Scientist: Let's begin with the surface being covered. The target is CdiI, a ribonuclease toxin immunity protein from Roseateles chitosanitabidus, and the binder is a nanobody. Its footprint is mostly helical: small serines and glycines, greasy valines and leucines, and some acidic residues. Numbering runs straight along each chain, not by an antibody scheme.
Target sequence: MQIFPNVDSRVDEDWIVKEFFNYISEEDFVGCLSSIVNRDGCVLDEEYCLFPDLSPDGDFVGVKVGTFGNERIYSEAEFLVFLRAACGRYSEKHPEATVVISGLLSSMPWDASPGGLRSSCEF
Starting nanobody: QVQLQESGGGLVQPGGSLTLSCAASGYEDKPLLMGWFRQAPGKENEGVAAIVTTKNVATYADSVKGRFTISRDNAKDTVYLRMNSLKPEDTAIYYCASLAKGEDSRFYKIYWGQGTQVTVSS

Predicted structure:
Amino acid sequence: MQIFPNVDSRVDEDWIVKEFFNYISEEDFVGCLSSIVNRDGCVLDEEYCLFPDLSPDGDFVGVKVGTFGNERIYSEAEFLVFLRAACGRYSEKHPEATVVISGLLSSMPWDASPGGLRSSCEF
Amino acid sequence: QVQLQESGGGLVQPGGSLTLSCAASGYEDKPLLMGWFRQAPGKENEGVAAIVTTKNVATYADSVKGRFTISRDNAKDTVYLRMNSLKPEDTAIYYCASLAKGEDSRFYKIYWGQGTQVTVSS
């Protein structure tokens, strides 16, 4: 059961980050979340979440997210909104993980970013 | 190899107290988080408490808030769960968990102990 249901790549401009979180929720959410929170990035099969120092190009700002050959760069503020939403939805489906996920989120060094989810565009 | 060993379980009457301990060893880097999970017969695994090692921040399941306290001994790589006001519903196998990178691993994984039984019975 996907944590972001009904993702349609034709109309949802945020489909890449939603599919990334859907994928890791099936494979290894807590492990990947830990690496993301620590800014190590996460690579699983065709899915990835990279920070500038781990990308071959290395000269982007924000968070680079990829799924099945499709890629988008999100601002940290945008990415954090999706990260928090993914954690909330995952915790609803996996209540046993709530304590660990809450702990990881409280530990994030970059948690204080301003802004909101898609403050510049809505669907 | 990351190894976790629980101790301190046992039989206790309702309203009683127990303290569990978990000794951890074998990780390349200090664990990011340590915690306790429990599984009662016929029930799914439940996260009970966790402590973030870098900030000493503790989180708890709603069912144990105010009764259980997680703490950590920095010098001994040991985490504790002090359980007060125990109820029959707390009866379970309690597992220590560590979110850490193993030797030669670049990725965090959850490592589990073998578990220790806590039985709360009148």

Colleague: On the target, Val30, Ser34, Ser35 and Asn38 form one helical stretch, with Asp40 in a loop just after. Glu96 to Ser107 supply the other. The binder's Leu32, Leu33 and Leu99 sit against the greasy parts, Lys101 pairs with Asp40, and Thr59 and Lys55 hydrogen-bond to target backbone. Framework Glu44 lies uncomfortably near Glu96, since both are negative.

Scientist: How are effects judged?

Colleague: Nothing here was measured in a lab: the structures are modelled, and each effect is called from how a structure prediction model scores the interface.

Scientist: Take K55H + L99W. In the parent, Lys55 (CDR2) hydrogen-bonds to the backbone of target Ser107, and Leu99 (CDR3) rests on Val30 and Leu104. How would you characterise the impact on the bound state?

Colleague: It is predicted to be strongly destabilised, so the parent stays. The model can't settle on a way to dock this mutant, which leaves no new contacts to read. Trp is much bulkier than Leu, and that may be part of the trouble.

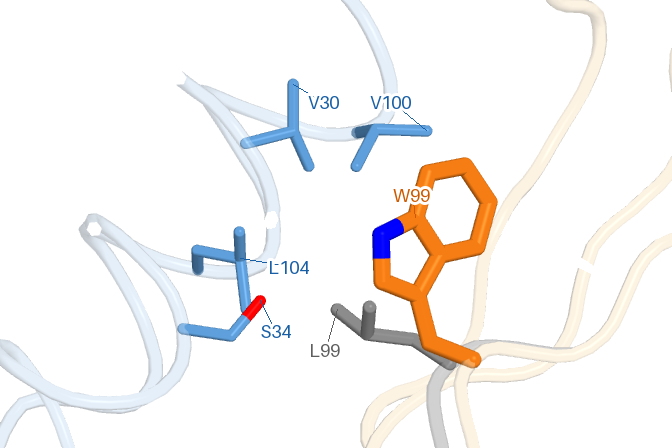
Close-up of L99W, with the old side chain in gray, the new one in orange and target residues Val30, Ser34, Val100 and Leu104 in blue. Throughout, dashed lines are the polar contacts of just the one model drawn; the description keeps to bonds found in a majority of the models.

Scientist: Next, L33I + T59I + I110V. Leu33 (CDR1) touches Val100, Gly103 and Leu104; Thr59 (CDR2) hydrogen-bonds to the backbone of Val99 and touches Ser102; Ile110 (CDR3) meets Val30. Is this mutant going to bind the target worse?

Colleague: Yes, much worse, by prediction, and the parent is kept. No trustworthy docked arrangement emerges. Ile59 can't hydrogen-bond through its side chain as Thr does, which may contribute, but the three mutations can't be separated.

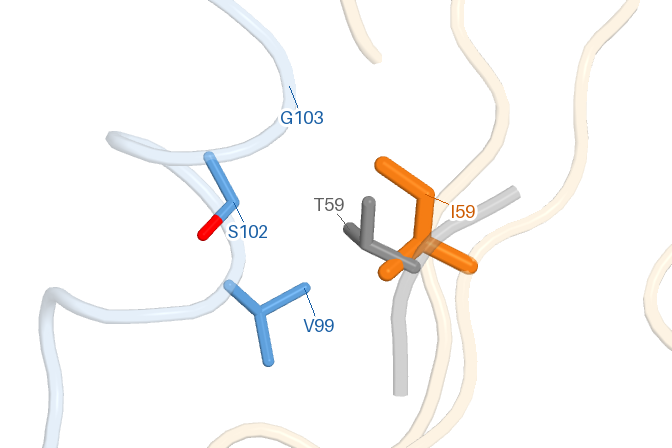
Close-up of T59I beside target residues Val99, Ser102 and Gly103.

Scientist: Now K101R + I110F, both in CDR3. Lys101 forms the salt bridge with Asp40, and Ile110 sits on Val30. Does the pair reduce binding to the target?

Colleague: No, it is predicted to increase it, and this mutant becomes the parent. Arg101 keeps the salt bridge, while Phe110 reaches both Val30 and Val100. The larger aromatic ring probably covers more greasy surface. Glu44 also no longer sits close to Glu96, so the gain can't be pinned on one mutation.

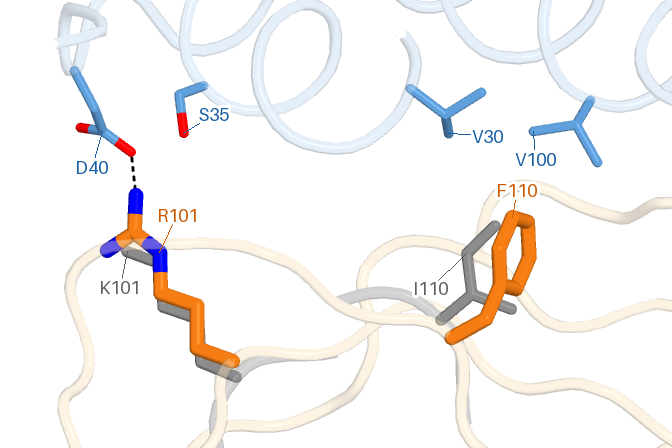
Close-up of I110F and K101R with target residues Val30, Ser35, Asp40 and Val100.

Scientist: On that parent, T59Q + L99M + Y108R + F110V. Thr59 now touches Gly103 too, with its bond to Val99 intact. Leu99 still covers Val30 and Leu104, Tyr108 (CDR3) lies on Ser34 and Ser35 and hydrogen-bonds to Asn38, and Phe110 is as you described. How does this alter the way the binder recognises the target?

Colleague: Recognition is predicted to worsen badly, so the parent is unchanged. The modelled complex is too uncertain to interpret. Arg108 would swap an aromatic ring for a charged chain, a plausible problem, though four mutations share the blame.

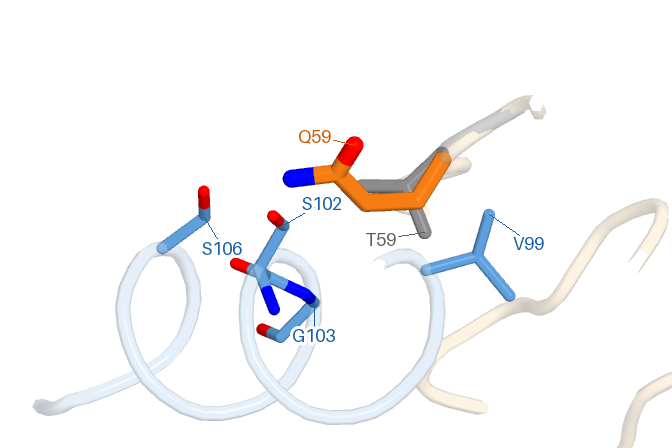
Close-up of T59Q, laid onto the earlier design's pose, with target residues Val99, Ser102, Gly103 and Ser106.

Scientist: A gentler look at two of those positions: T59N + Y108F. Would it hurt how this binder sticks to the target?

Colleague: Yes, it's predicted to hurt, though not drastically, and the parent stays. This time the contacts are readable. Asn59 still touches Ser102 and Gly103 but trades the bond to Val99's backbone for one to Ser106. Phe108 keeps Ser34 and Ser35 yet loses Asn38, presumably because it lacks tyrosine's hydroxyl. Phe110 also loses Val30.

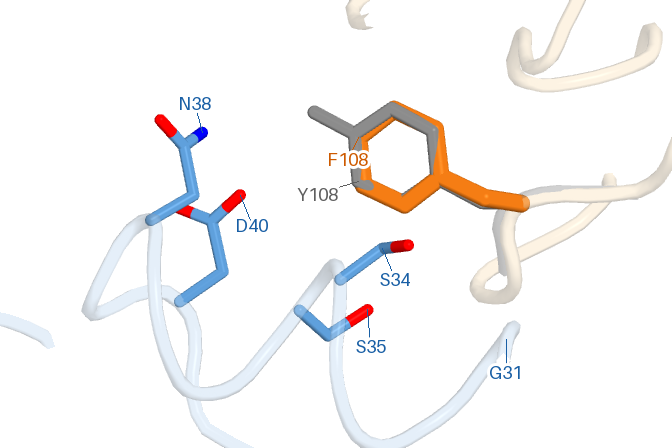
Close-up of Y108F with target residues Gly31, Ser34, Ser35, Asn38 and Asp40.

Scientist: V57Y + R106H, then. Val57 (CDR2) only grazes Ser106, and Arg106 (CDR3) makes light contact with Ser35 and Val43. How would you characterise the impact on the bound state?

Colleague: Destabilised, by prediction, so there's no change of parent. Tyr57 does lie more firmly on Ser106, but His106 holds nothing steadily. Arg's longer reach may matter there, though the contacts don't fully explain the drop.

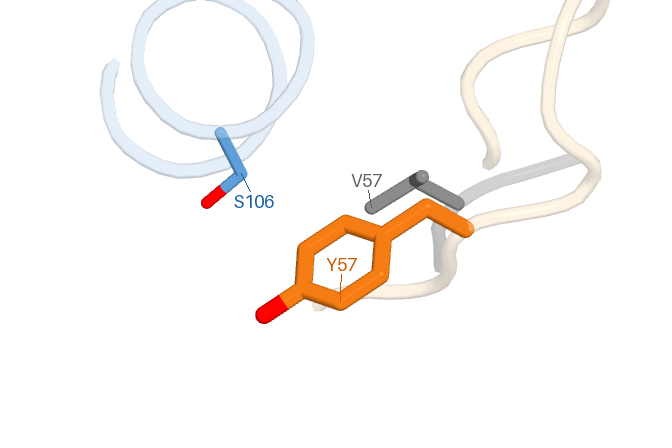
Close-up of V57Y beside target residue Ser106.

Scientist: What about A50M + V52L in CDR2? Ala50 sits against Val99, and Val52 against Gly103 and Ser107. Is this variant going to bind the target worse?

Colleague: Yes, far worse, as modelled, and the parent stands. The binder's placement becomes unreliable. Both new side chains are larger, so crowding is a reasonable guess.

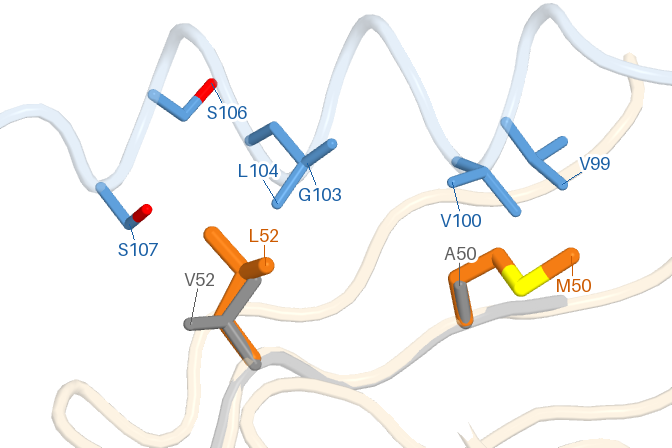
Close-up of V52L and A50M, laid onto the earlier design's pose, with target residues Val99, Val100, Gly103, Leu104, Ser106 and Ser107.

Scientist: Then L33M + R101S + R106K + Y108L. Leu33 touches Val100 and Leu104, Arg101 holds Asp40, Arg106 makes its light contacts, and Tyr108 has its serines and Asn38. Does this reduce binding to the target?

Colleague: Yes, the predicted reduction is large, and the parent is retained. The model finds no dependable interface. Ser101 has no positive charge to pair with Asp40, likely one cost among several.

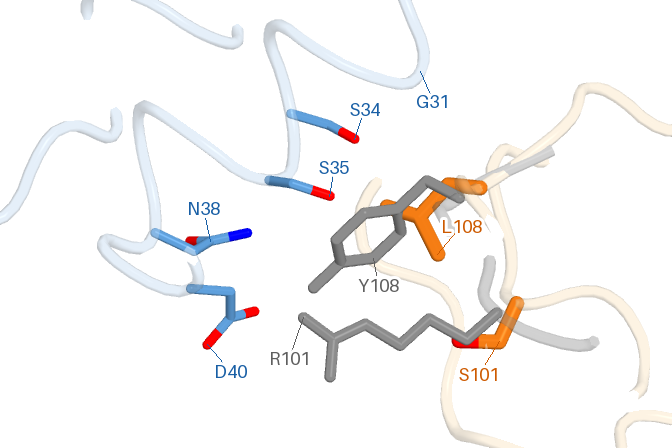
Close-up of Y108L and R101S with target residues Gly31, Ser34, Ser35, Asn38 and Asp40.

Scientist: L99W returns, now with F107Y. Leu99 still covers Val30 and Leu104, and Phe107 (CDR3) touches Val43. How does that alter the way the binder recognises the target?

Colleague: Recognition worsens sharply in the prediction, so the parent holds. Again the docking is unresolved. Trp's bulk is a fair suspect, but Tyr107 came along both times it can be judged on this parent: there is no variant with either mutation alone.

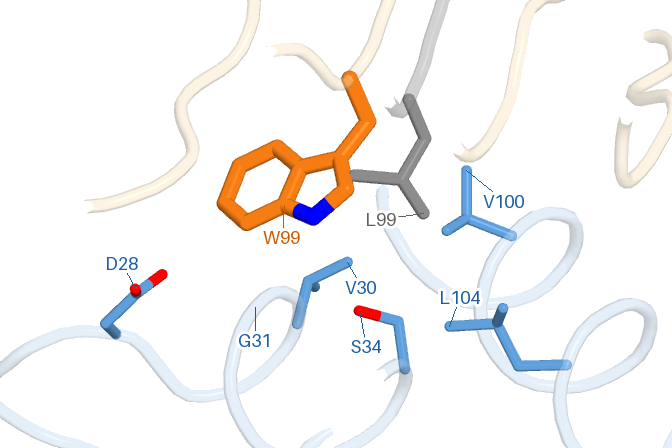
Close-up of L99W with target residues Asp28, Val30, Gly31, Ser34, Val100 and Leu104.

Scientist: L32V + V52I + T59S looks mild. Leu32 (CDR1) touches Ser34 and Leu104, Val52 has Gly103 and Ser107, and Thr59 has its backbone bond to Val99. Would it hurt how this binder sticks to the target?

Colleague: Yes, it's predicted to hurt a great deal, and the parent remains. No convincing complex forms in the model. These are conservative swaps, and the contacts don't say why they fail together.

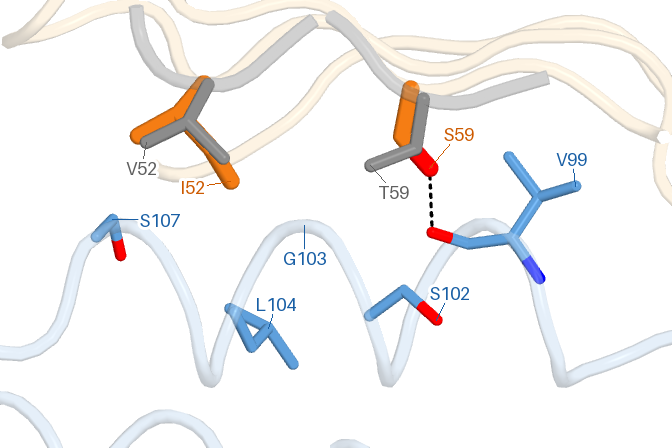
Close-up of V52I and T59S with target residues Val99, Ser102, Gly103, Leu104 and Ser107.

Scientist: Consider L33Q + T59S + L99I + F107A, where the parent residues make the contacts we've covered. How would you characterise the impact on the bound state?

Colleague: Heavily destabilised, by prediction; the parent stays. The pose can't be trusted. Gln33 would put a polar group against greasy Val100 and Leu104, which probably doesn't help.

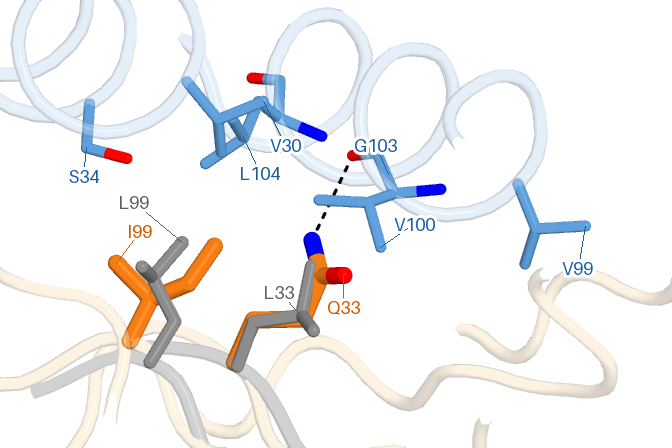
Close-up of L99I and L33Q with target residues Val30, Ser34, Val99, Val100, Gly103 and Leu104.

Scientist: K55R + L99M: Lys55 still bonds to the backbone of Ser107, and Leu99 is where it was. Is the mutant going to bind the target worse?

Colleague: Yes, much worse, the model suggests, and the parent is kept. There's no clear docked state to examine. Arg keeps lysine's charge and Met is still greasy, so the cause is unclear.

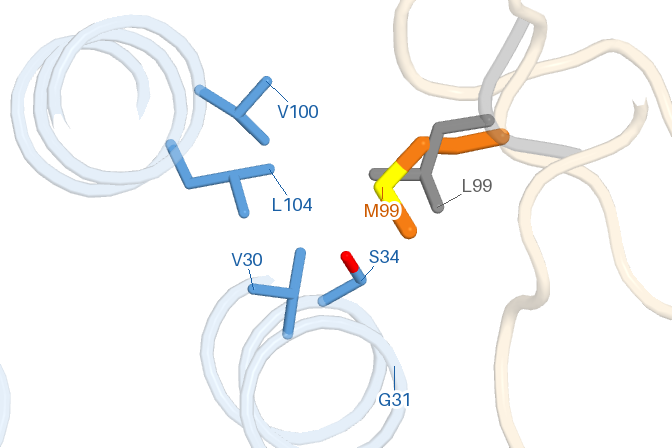
Close-up of L99M with target residues Val30, Gly31, Ser34, Val100 and Leu104.

Scientist: Now K55N + V57N, in the same loop. Lys55 has its Ser107 contacts, and Val57 just grazes Ser106. Does this reduce binding to the target?

Colleague: No, it is predicted to increase it, giving us a new parent. Asn55 and Asn57 both hydrogen-bond to the backbone of Ser106, and Leu33 regains Gly103. Short polar side chains seem to suit this polar patch, though the two aren't tested separately.

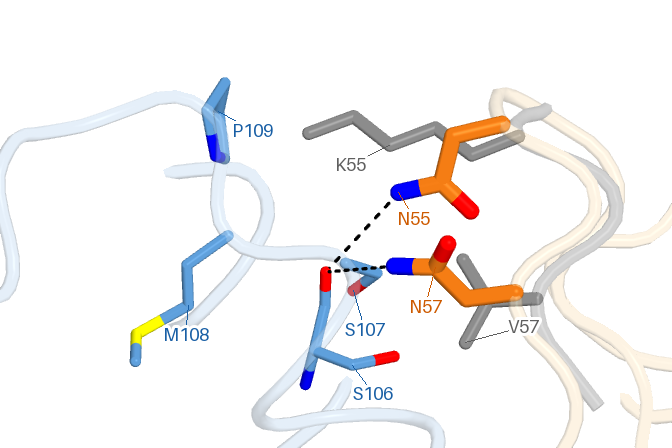
Close-up of K55N and V57N with target residues Ser106, Ser107, Met108 and Pro109.

Scientist: From there, V52A + T54R + L99I. Val52 touches Gly103 and Ser107, Thr54 (CDR2) has no steady target contact, and Leu99 covers Val30 and Leu104. How does this alter the way the binder recognises the target?

Colleague: Recognition is predicted to improve, and this mutant becomes the parent. Arg54 hydrogen-bonds to the backbone of Ser107 and Met108 and lies on Pro109, so its longer, polar side chain likely helps. Ala52 keeps only Ser107, and Ile99 only Leu104. Leu32 gains Asn38, while Thr59 swaps its backbone bond for packing against Val99.

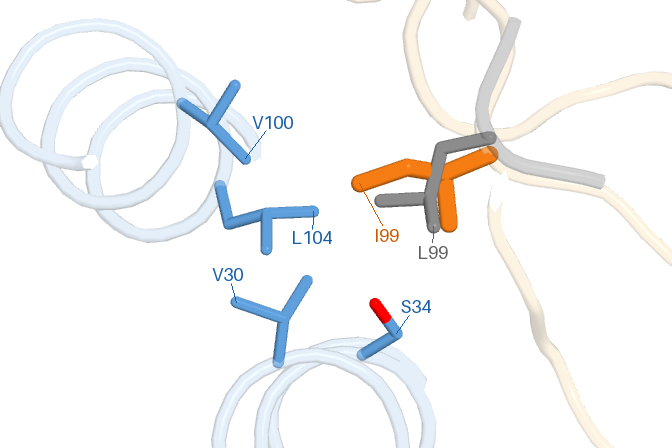
Close-up of L99I with target residues Val30, Ser34, Val100 and Leu104.

Scientist: Both of those positions change again in R54M + I99Y. Would it hurt how this binder sticks to the target?

Colleague: Yes, it's predicted to hurt severely, so the parent is unchanged. The model loses its grip on the docking. Met54 can't replace arginine's side-chain hydrogen bonds, and Tyr99 is bulkier than Ile; either could matter.

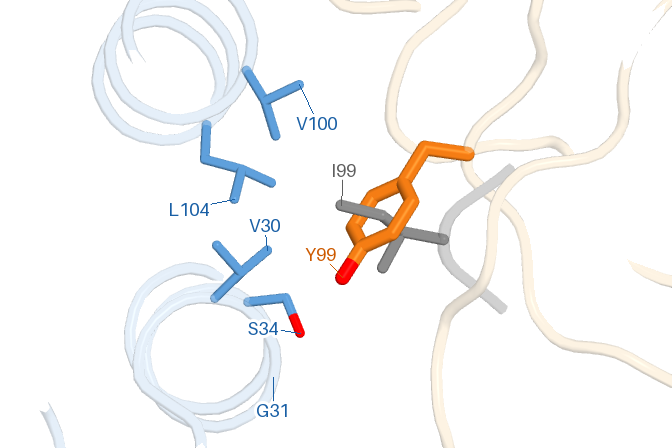
Close-up of I99Y with target residues Val30, Gly31, Ser34, Val100 and Leu104.

Scientist: And M34T + N56G + F107K + K109P? None of the four old residues steadily touches the target in this parent, not even Phe107. How would you characterise the impact on the bound state?

Colleague: Stabilised, by prediction, and it becomes the parent. The new residues don't touch the target either. Instead, Arg106 gains a hydrogen bond from its backbone to Ser35, and Tyr108 now touches and hydrogen-bonds to Asp40. Any benefit is probably indirect, and the contacts don't show which mutation brings it.

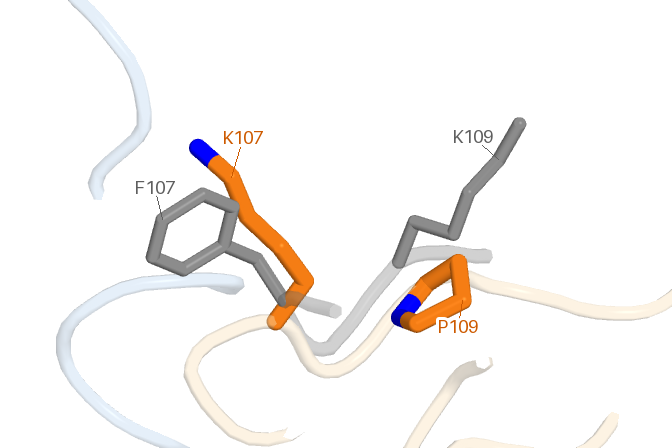
Close-up of F107K and K109P, with no target residue near enough to be drawn.

Scientist: So where does the series end up?

Colleague: With that mutant, the overall best, predicted to be far better than the starting nanobody.
Final design: QVQLQESGGGLVQPGGSLTLSCAASGYEDKPLLTGWFRQAPGKENEGVAAIATRNGNATYADSVKGRFTISRDNAKDTVYLRMNSLKPEDTAIYYCASIARGEDSRKYPFYWGQGTQVTVSS

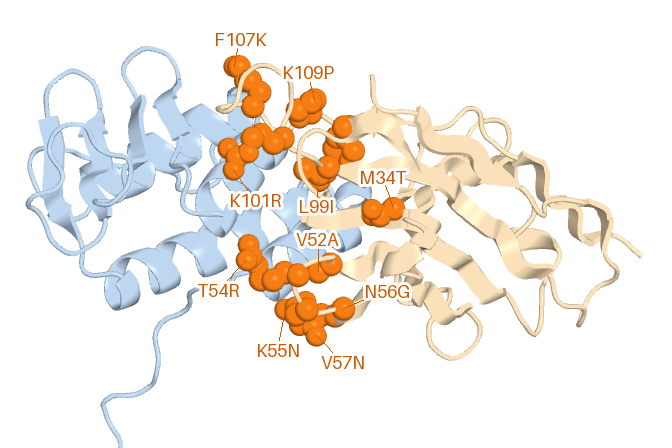
The whole final complex, with the target in pale blue, the binder in pale orange and the side chains that differ from the start as orange spheres.

Scientist: What does this target want from a binder?

Colleague: The predictions favor a greasy core with polar contacts around it. Leu32 and Leu33 serve the core, and every mutant replacing either does badly, always in company. Position 99 accepts Leu or Ile; Trp, Met and Tyr appear only in failures. Phe suits 110, where it reaches Val30 and Val100.

Scientist: And the polar contacts?

Colleague: Keep a positive charge at 101 for Asp40, and Tyr at 108 for Asn38 and, finally, Asp40. In CDR2, the predictions favor Asn at 55 and 57 and Arg at 54, all bonding to target backbone around Ser106 and Ser107. Keep Thr59: Ile, Gln, Asn and Ser all come with losses.

Scientist: What should be avoided?

Colleague: Bulk at 50 and 52, where small Ala is accepted, and loss of charge at 101. Be wary of changing Arg106 too. Most mutations were tested in groups, so these are leanings rather than rules, and whether any of these designs really binds is unknown.